Refining a minibinder against Lrp

The target is the leucine-responsive regulatory protein (Lrp) of Sulfolobales, an archaeal transcription regulator. Its site combines a helix bearing hydrophobic and charged side chains with neighboring strands and a loop.

Target sequence: MSDKRRVEIDTVDKKLLMELLRDSRVSLRRLAEEMNVSPATLHNRLLRLMQEGVVKGFIALLDYTKLGYSLTSIIMAKVDGKHLVEFEKEISNYDNVIAVYDIVGEYDVAIVAKFRSVEDLDNFLKNLLKNPKVERTHTSIVLNVVKEDPRIRVI

Starting binder, 88 residues: GPNLDAENLTPEEREAVRQGQDFVNRHNSGKLSEPERNDAAQMLGWIVVKKLGLTKDQAVRVVEEMMGLKRRVSEEELLRTVQEIAAQ

All structures here are predicted, and every verdict on binding is computed from them, not measured. Each variant is made from, and compared with, the best design so far, called the template.

The first variant changes glutamate 36 to asparagine and methionine 43 to leucine, both in binder helix 2. Glu36 grazes target Leu129, while Met43 rests against target Leu121, Asp122 and Ile141. Predicted affinity is diminished versus the template. The new residues keep the same partners, so the contacts do not explain the loss.

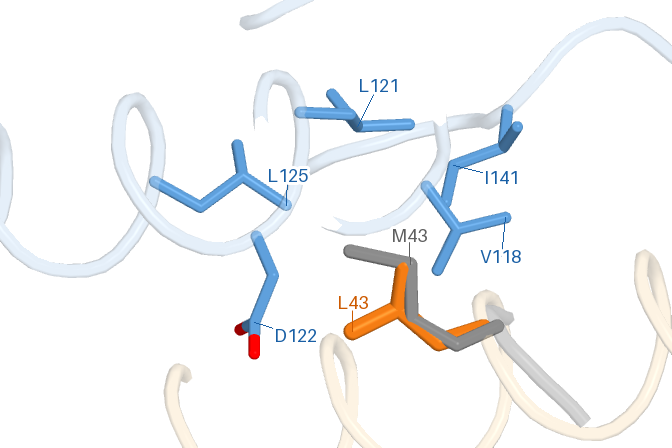
Methionine 43 (gray) to leucine (orange), with target Leu121, Asp122 and Ile141 (blue). These views use one predicted model apiece and draw its polar contacts as dashes; the description keeps to bonds found in a majority of the models.

In helix 1, glutamine 19 to phenylalanine replaces a residue that only brushes target Val118. The change leaves predicted affinity about the same, and the template stays. The ring meets target Glu119 while binder Met43 loses target Leu121, perhaps an even trade.

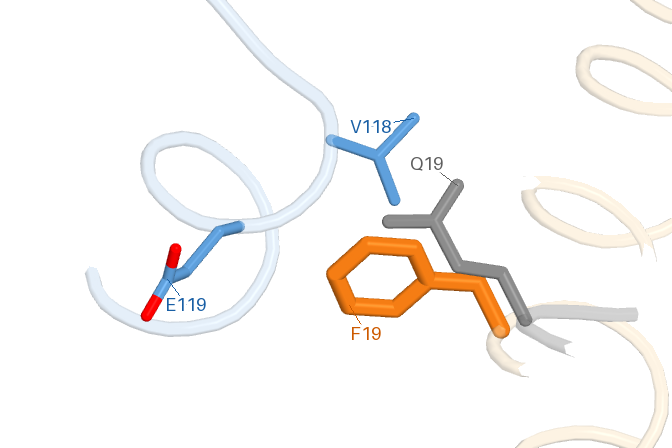
Glutamine 19 to phenylalanine, with target Val118 and Glu119.

Next come glutamine 42 to threonine, methionine 43 to alanine and lysine 56 to arginine. Gln42 hydrogen-bonds to the backbone of target Ile141, Met43 lies against that same residue, and Lys56 reaches target Leu143 from helix 3. Carrying these, the binder is expected to interact far more weakly. It cannot be placed reliably, possibly because the shorter side chains at 42 and 43 fall short of the target.

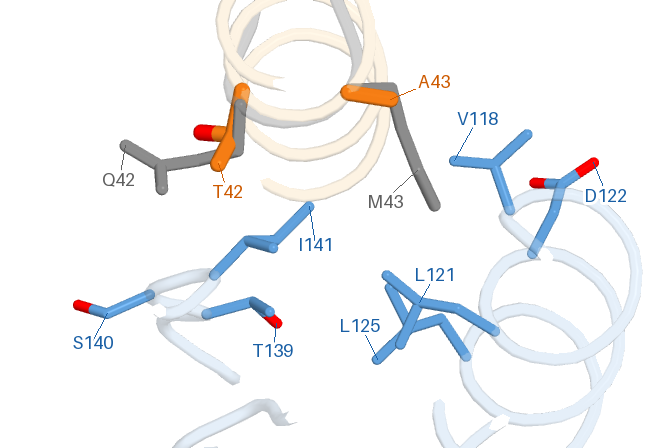
Methionine 43 to alanine and glutamine 42 to threonine, with target Leu121, Thr139 and Ile141.

Glutamine 19 to valine and glutamate 36 to aspartate alter residues that skim target Val118 and Leu129, respectively. Once both are in the sequence, predicted affinity is far lower. No dependable complex emerges, which such light original contacts do not explain.

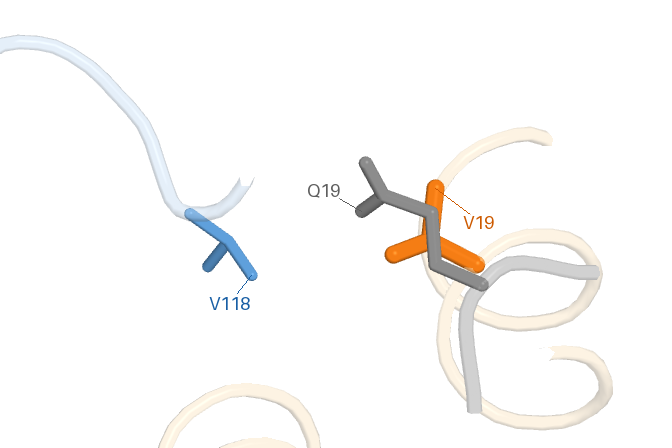
Glutamine 19 to valine, with target Val118.

Phenylalanine 23 to asparagine replaces a helix 1 ring lying against target Val118 and Asp122. The substitution greatly hurts modelled binding. The binder finds no clear position, suggesting that a small polar amide cannot replace the ring's hydrophobic cover over the valine.

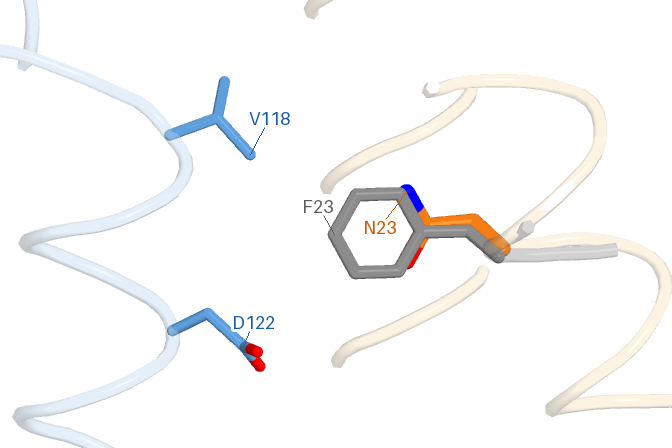
Phenylalanine 23 to asparagine, with target Val118 and Asp122.

Asparagine 38 to aspartate alters a helix 2 side chain that hydrogen-bonds to the backbone of target Thr139. Computed affinity falls below the template's. Asp38 makes no lasting contact, although binder Gln42 picks up a bond to that backbone. Asparagine can donate a hydrogen bond whereas charged aspartate only accepts, which probably matters here.

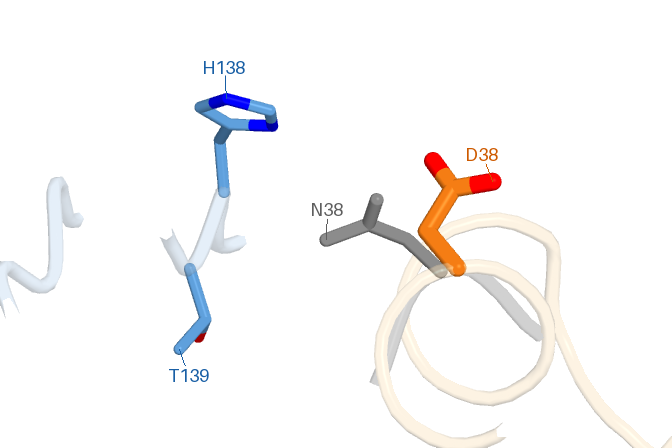
Asparagine 38 to aspartate, with target His138 and Thr139.

Another variant combines glutamate 36 to aspartate, asparagine 38 to histidine and methionine 43 to arginine. On the target, the old residues respectively graze Leu129, bond to Thr139 and cover Leu121 and Ile141. Together the changes sharply decrease predicted affinity. The binder's placement is uncertain; forcing a charge against hydrophobic residues is one plausible cause.

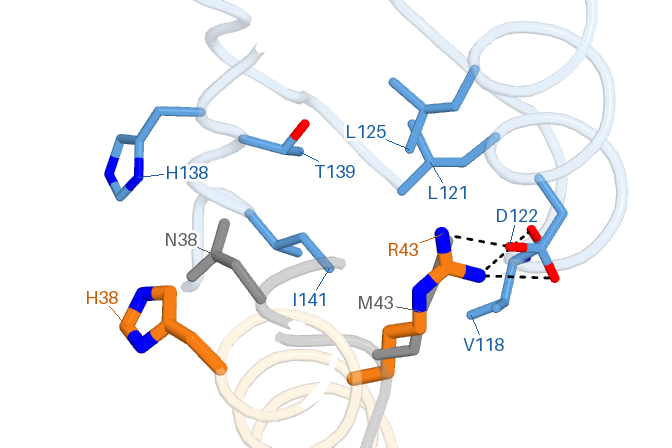
Methionine 43 to arginine and asparagine 38 to histidine, with target Leu121, Thr139 and Ile141.

Glutamate 15 to lysine, aspartate 39 to asparagine and valine 63 to alanine span helices 1 to 3. Only Asp39 has steady partners, touching target Leu125 and hydrogen-bonding to target Thr139. With these substitutions, the modelled interaction is stronger, and the variant becomes the template. Lys15 forms a salt bridge with target Glu119, which also gains a hydrogen bond from binder Gln19. Asn39 keeps both partners, and Ala63 has none. The charge reversal may help, as may a neutral amide beside leucine, but neither is tested alone.

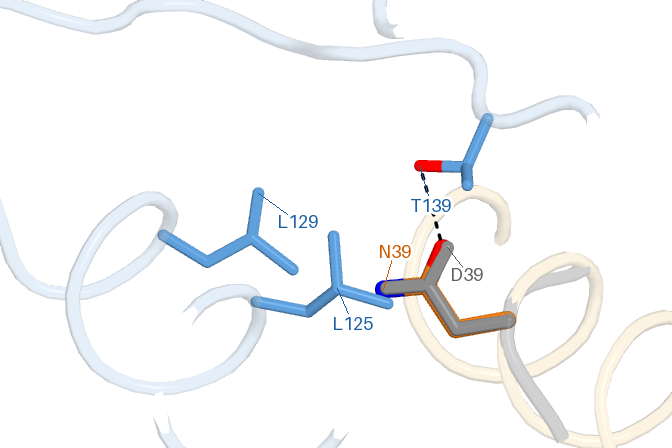
Aspartate 39 to asparagine, with target Leu125, Leu129 and Thr139.

Glutamine 19 to phenylalanine now joins arginine 26 to tryptophan and asparagine 38 to phenylalanine. Gln19 and Asn38 hydrogen-bond to target Glu119 and Thr139, while Arg26 forms a salt bridge with target Asp122, close to the like charge of target Lys126. With all three in place, expected affinity is much lower. No reliable arrangement is found, perhaps because bulky rings cannot reproduce those polar links.

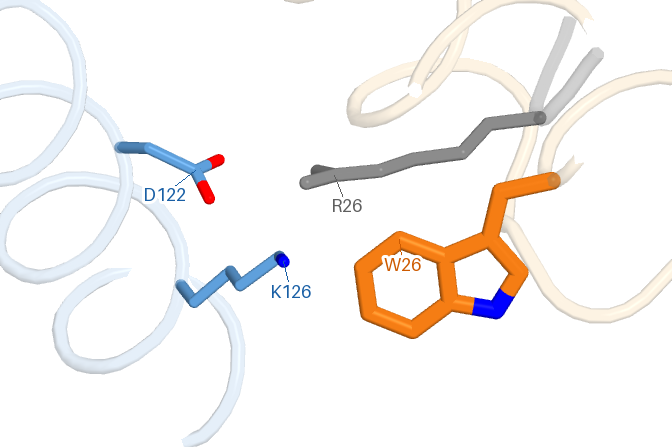
Arginine 26 to tryptophan, with target Asp122 and Lys126.

Methionine 43 to leucine returns alone, at the position facing target Leu121, Asp122 and Ile141. It helps predicted binding and enters the template. Leu43 keeps those partners, and binder Pro35 gains contact with target Arg136. The less flexible leucine may fit this patch well. The earlier loss could therefore reflect the accompanying Asn36 or the different template.

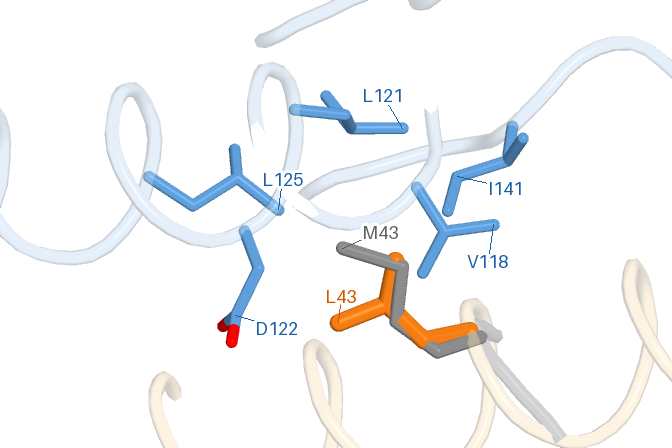
Methionine 43 to leucine, with target Leu121, Asp122 and Ile141.

Tryptophan 46 to tyrosine is paired with methionine 67 to phenylalanine. Trp46, in helix 2, covers target Leu71, Val118 and Ile141; Met67, in helix 3, has no steady target partner. Predicted affinity improves over the template, and both are carried forward. Tyr46 covers the same residues, Phe67 stays off the interface, and binder Phe23 loses its contact with target Asp122. The smaller ring may fit better, but the contacts do not show which substitution matters.

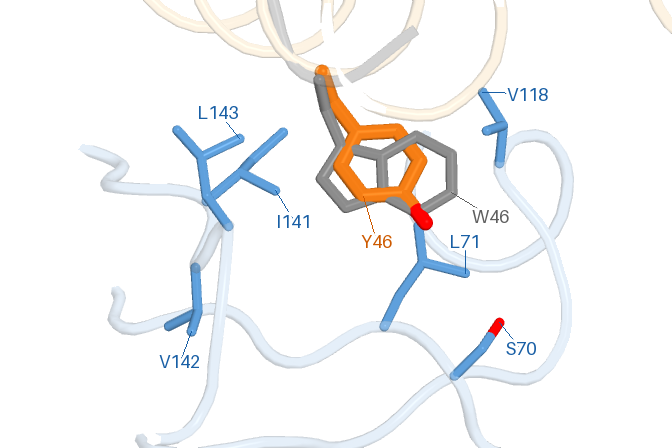
Tryptophan 46 to tyrosine, with target Leu71, Val118 and Ile141.

The next variant carries lysine 15 to arginine, arginine 26 to alanine and proline 35 to alanine. Lys15 and Arg26 pair with target Glu119 and Asp122, and Pro35 leans on target Leu129 and Arg136. These changes decrease computed affinity. Both salt bridges and the Arg136 contact disappear, probably outweighing binder Phe23's renewed contact with Asp122. Arg15 keeps lysine's charge without keeping its partner.

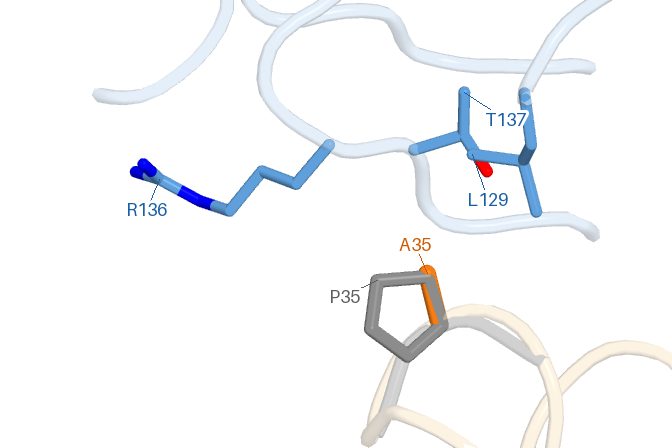
Proline 35 to alanine, with target Leu129 and Arg136.

Valine 48 to leucine in helix 2, valine 73 to isoleucine in a loop and threonine 81 to lysine in helix 4 involve no steady target contacts. The predicted interaction roughly matches that of the template, which is kept. The new residues also lack target partners, the likely reason.

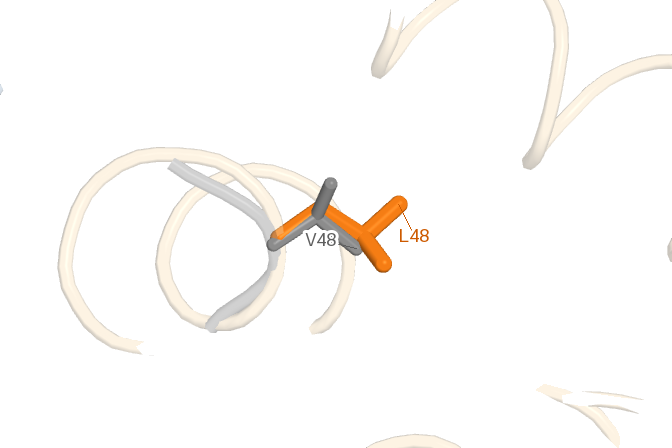
Valine 48 to leucine, with no target residue near enough to draw.

Lysine 15 to arginine next accompanies phenylalanine 23 to leucine and glutamine 42 to leucine. Lys15 pairs with target Glu119, Phe23 covers target Val118, and Gln42 lies along target Thr139 to Ile141, bonding to the backbone. Once these are introduced, modelled affinity is far lower. The binder shifts: Arg15 has no partner, Leu23 only brushes target Asp122, and Leu42 retains just Thr139. Binder Gln19 and Asn38 also lose their hydrogen bonds, suggesting that these contacts depend on one another.

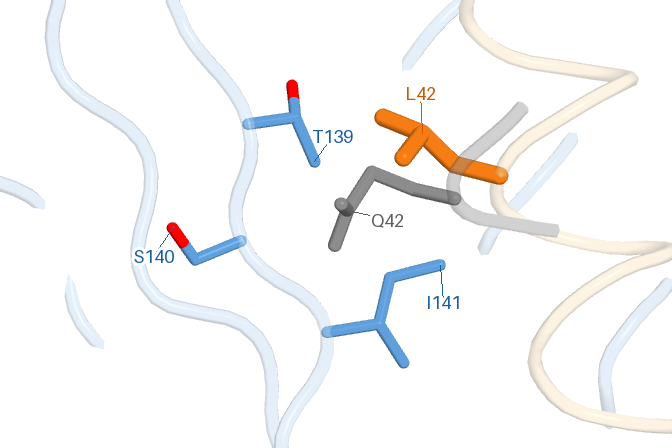
Glutamine 42 to leucine, with target Thr139, Ser140 and Ile141.

Glycine 20 to alanine and glycine 68 to alanine affect positions in helices 1 and 3 without steady target contact. They neither appreciably help nor hurt predicted binding, and are not kept. Alanine generally favors helices, but neither new methyl group engages the target.

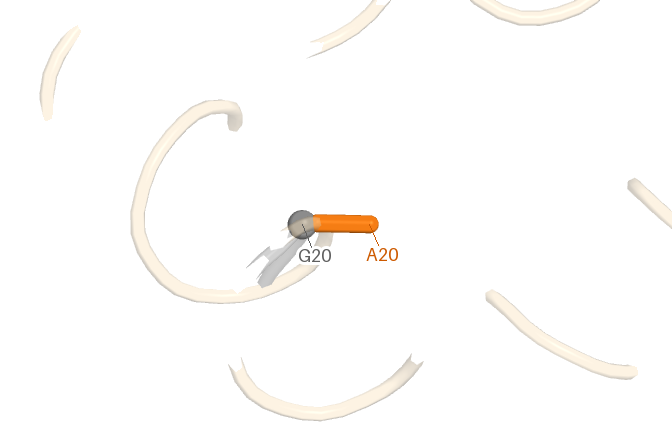
Glycine 20 to alanine, with no target residue near enough to draw.

Alanine 40 to leucine enlarges a helix 2 residue with no lasting target partner. Expected affinity is diminished versus the template. Leu40 has no partner either, so the contacts offer no explanation; crowding within the binder is possible.

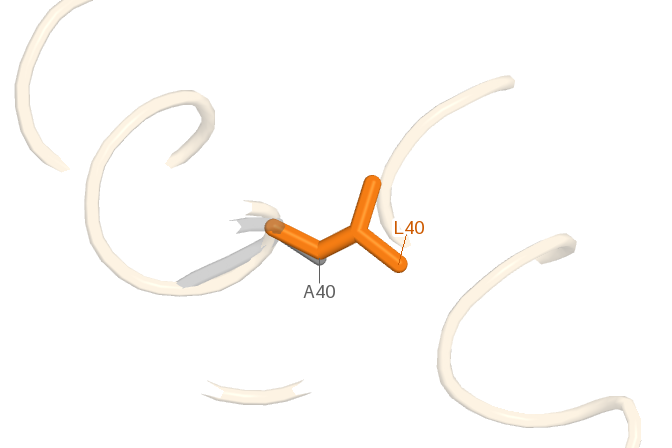
Alanine 40 to leucine, with no target residue near enough to draw.

Asparagine 39 to tyrosine, glutamine 42 to valine and tyrosine 46 to tryptophan run along helix 2. The two amides hydrogen-bond to target Thr139 and Ile141, and Tyr46 covers target Leu71, Val118 and Ile141. The combination greatly decreases predicted affinity. No trustworthy complex results. Since earlier templates accommodate Trp46, the lost amides are the likelier cause.

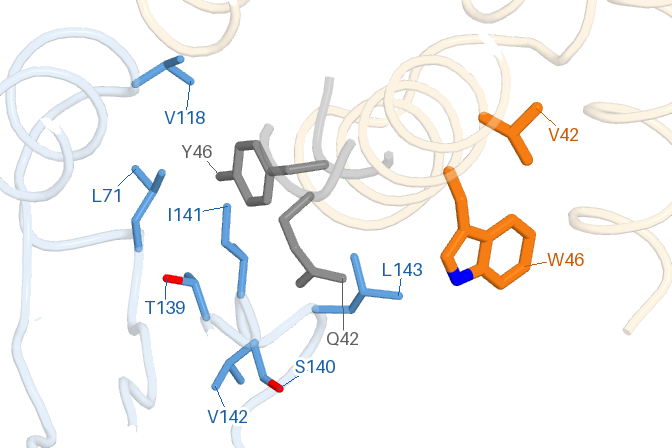
Tyrosine 46 to tryptophan and glutamine 42 to valine, overlaid on the template's pose, with target Leu71, Val118 and Ile141.

The best design carries Lys15, Asn39, Leu43, Tyr46, Ala63 and Phe67. It is predicted to bind far better than the starting binder, with a confidently modelled interface.

Final sequence: GPNLDAENLTPEERKAVRQGQDFVNRHNSGKLSEPERNNAAQLLGYIVVKKLGLTKDQAVRVAEEMFGLKRRVSEEELLRTVQEIAAQ

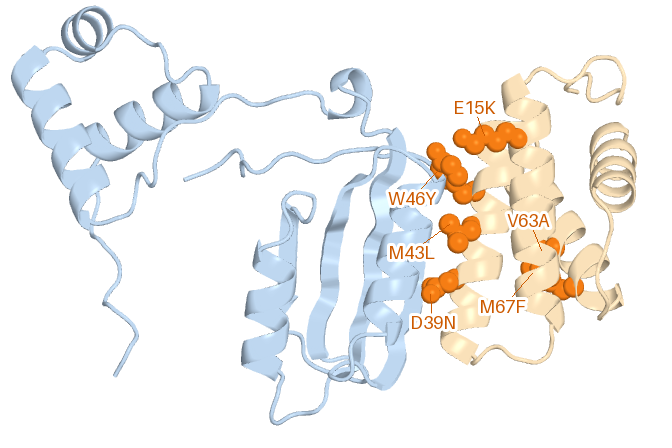
The final complex, with the target pale blue, the binder pale orange and the changed side chains as orange spheres.

Against this target, the predictions favor a hydrophobic center: binder Phe23 and Ile47 on target Val118, leucine at 43 on target Leu121 and Ile141, and an aromatic ring at 46 reaching target Leu71. Beside it, they favor amides at binder positions 38, 39 and 42 that hydrogen-bond to the target strand, and Lys15 and Arg26 opposite target Glu119 and Asp122. Binder Pro35 holds one edge at target Leu129 and Arg136, while binder Val49, Lys50 and Lys56 meet the target loop around Leu143. The predictions disfavor a small polar residue at 23, aspartate at 38 and a bulky leucine at 40. Less certainly, because the substitutions come in groups, they also disfavor alanine or arginine at 43, replacing the strand-binding amides, and giving up the salt bridges.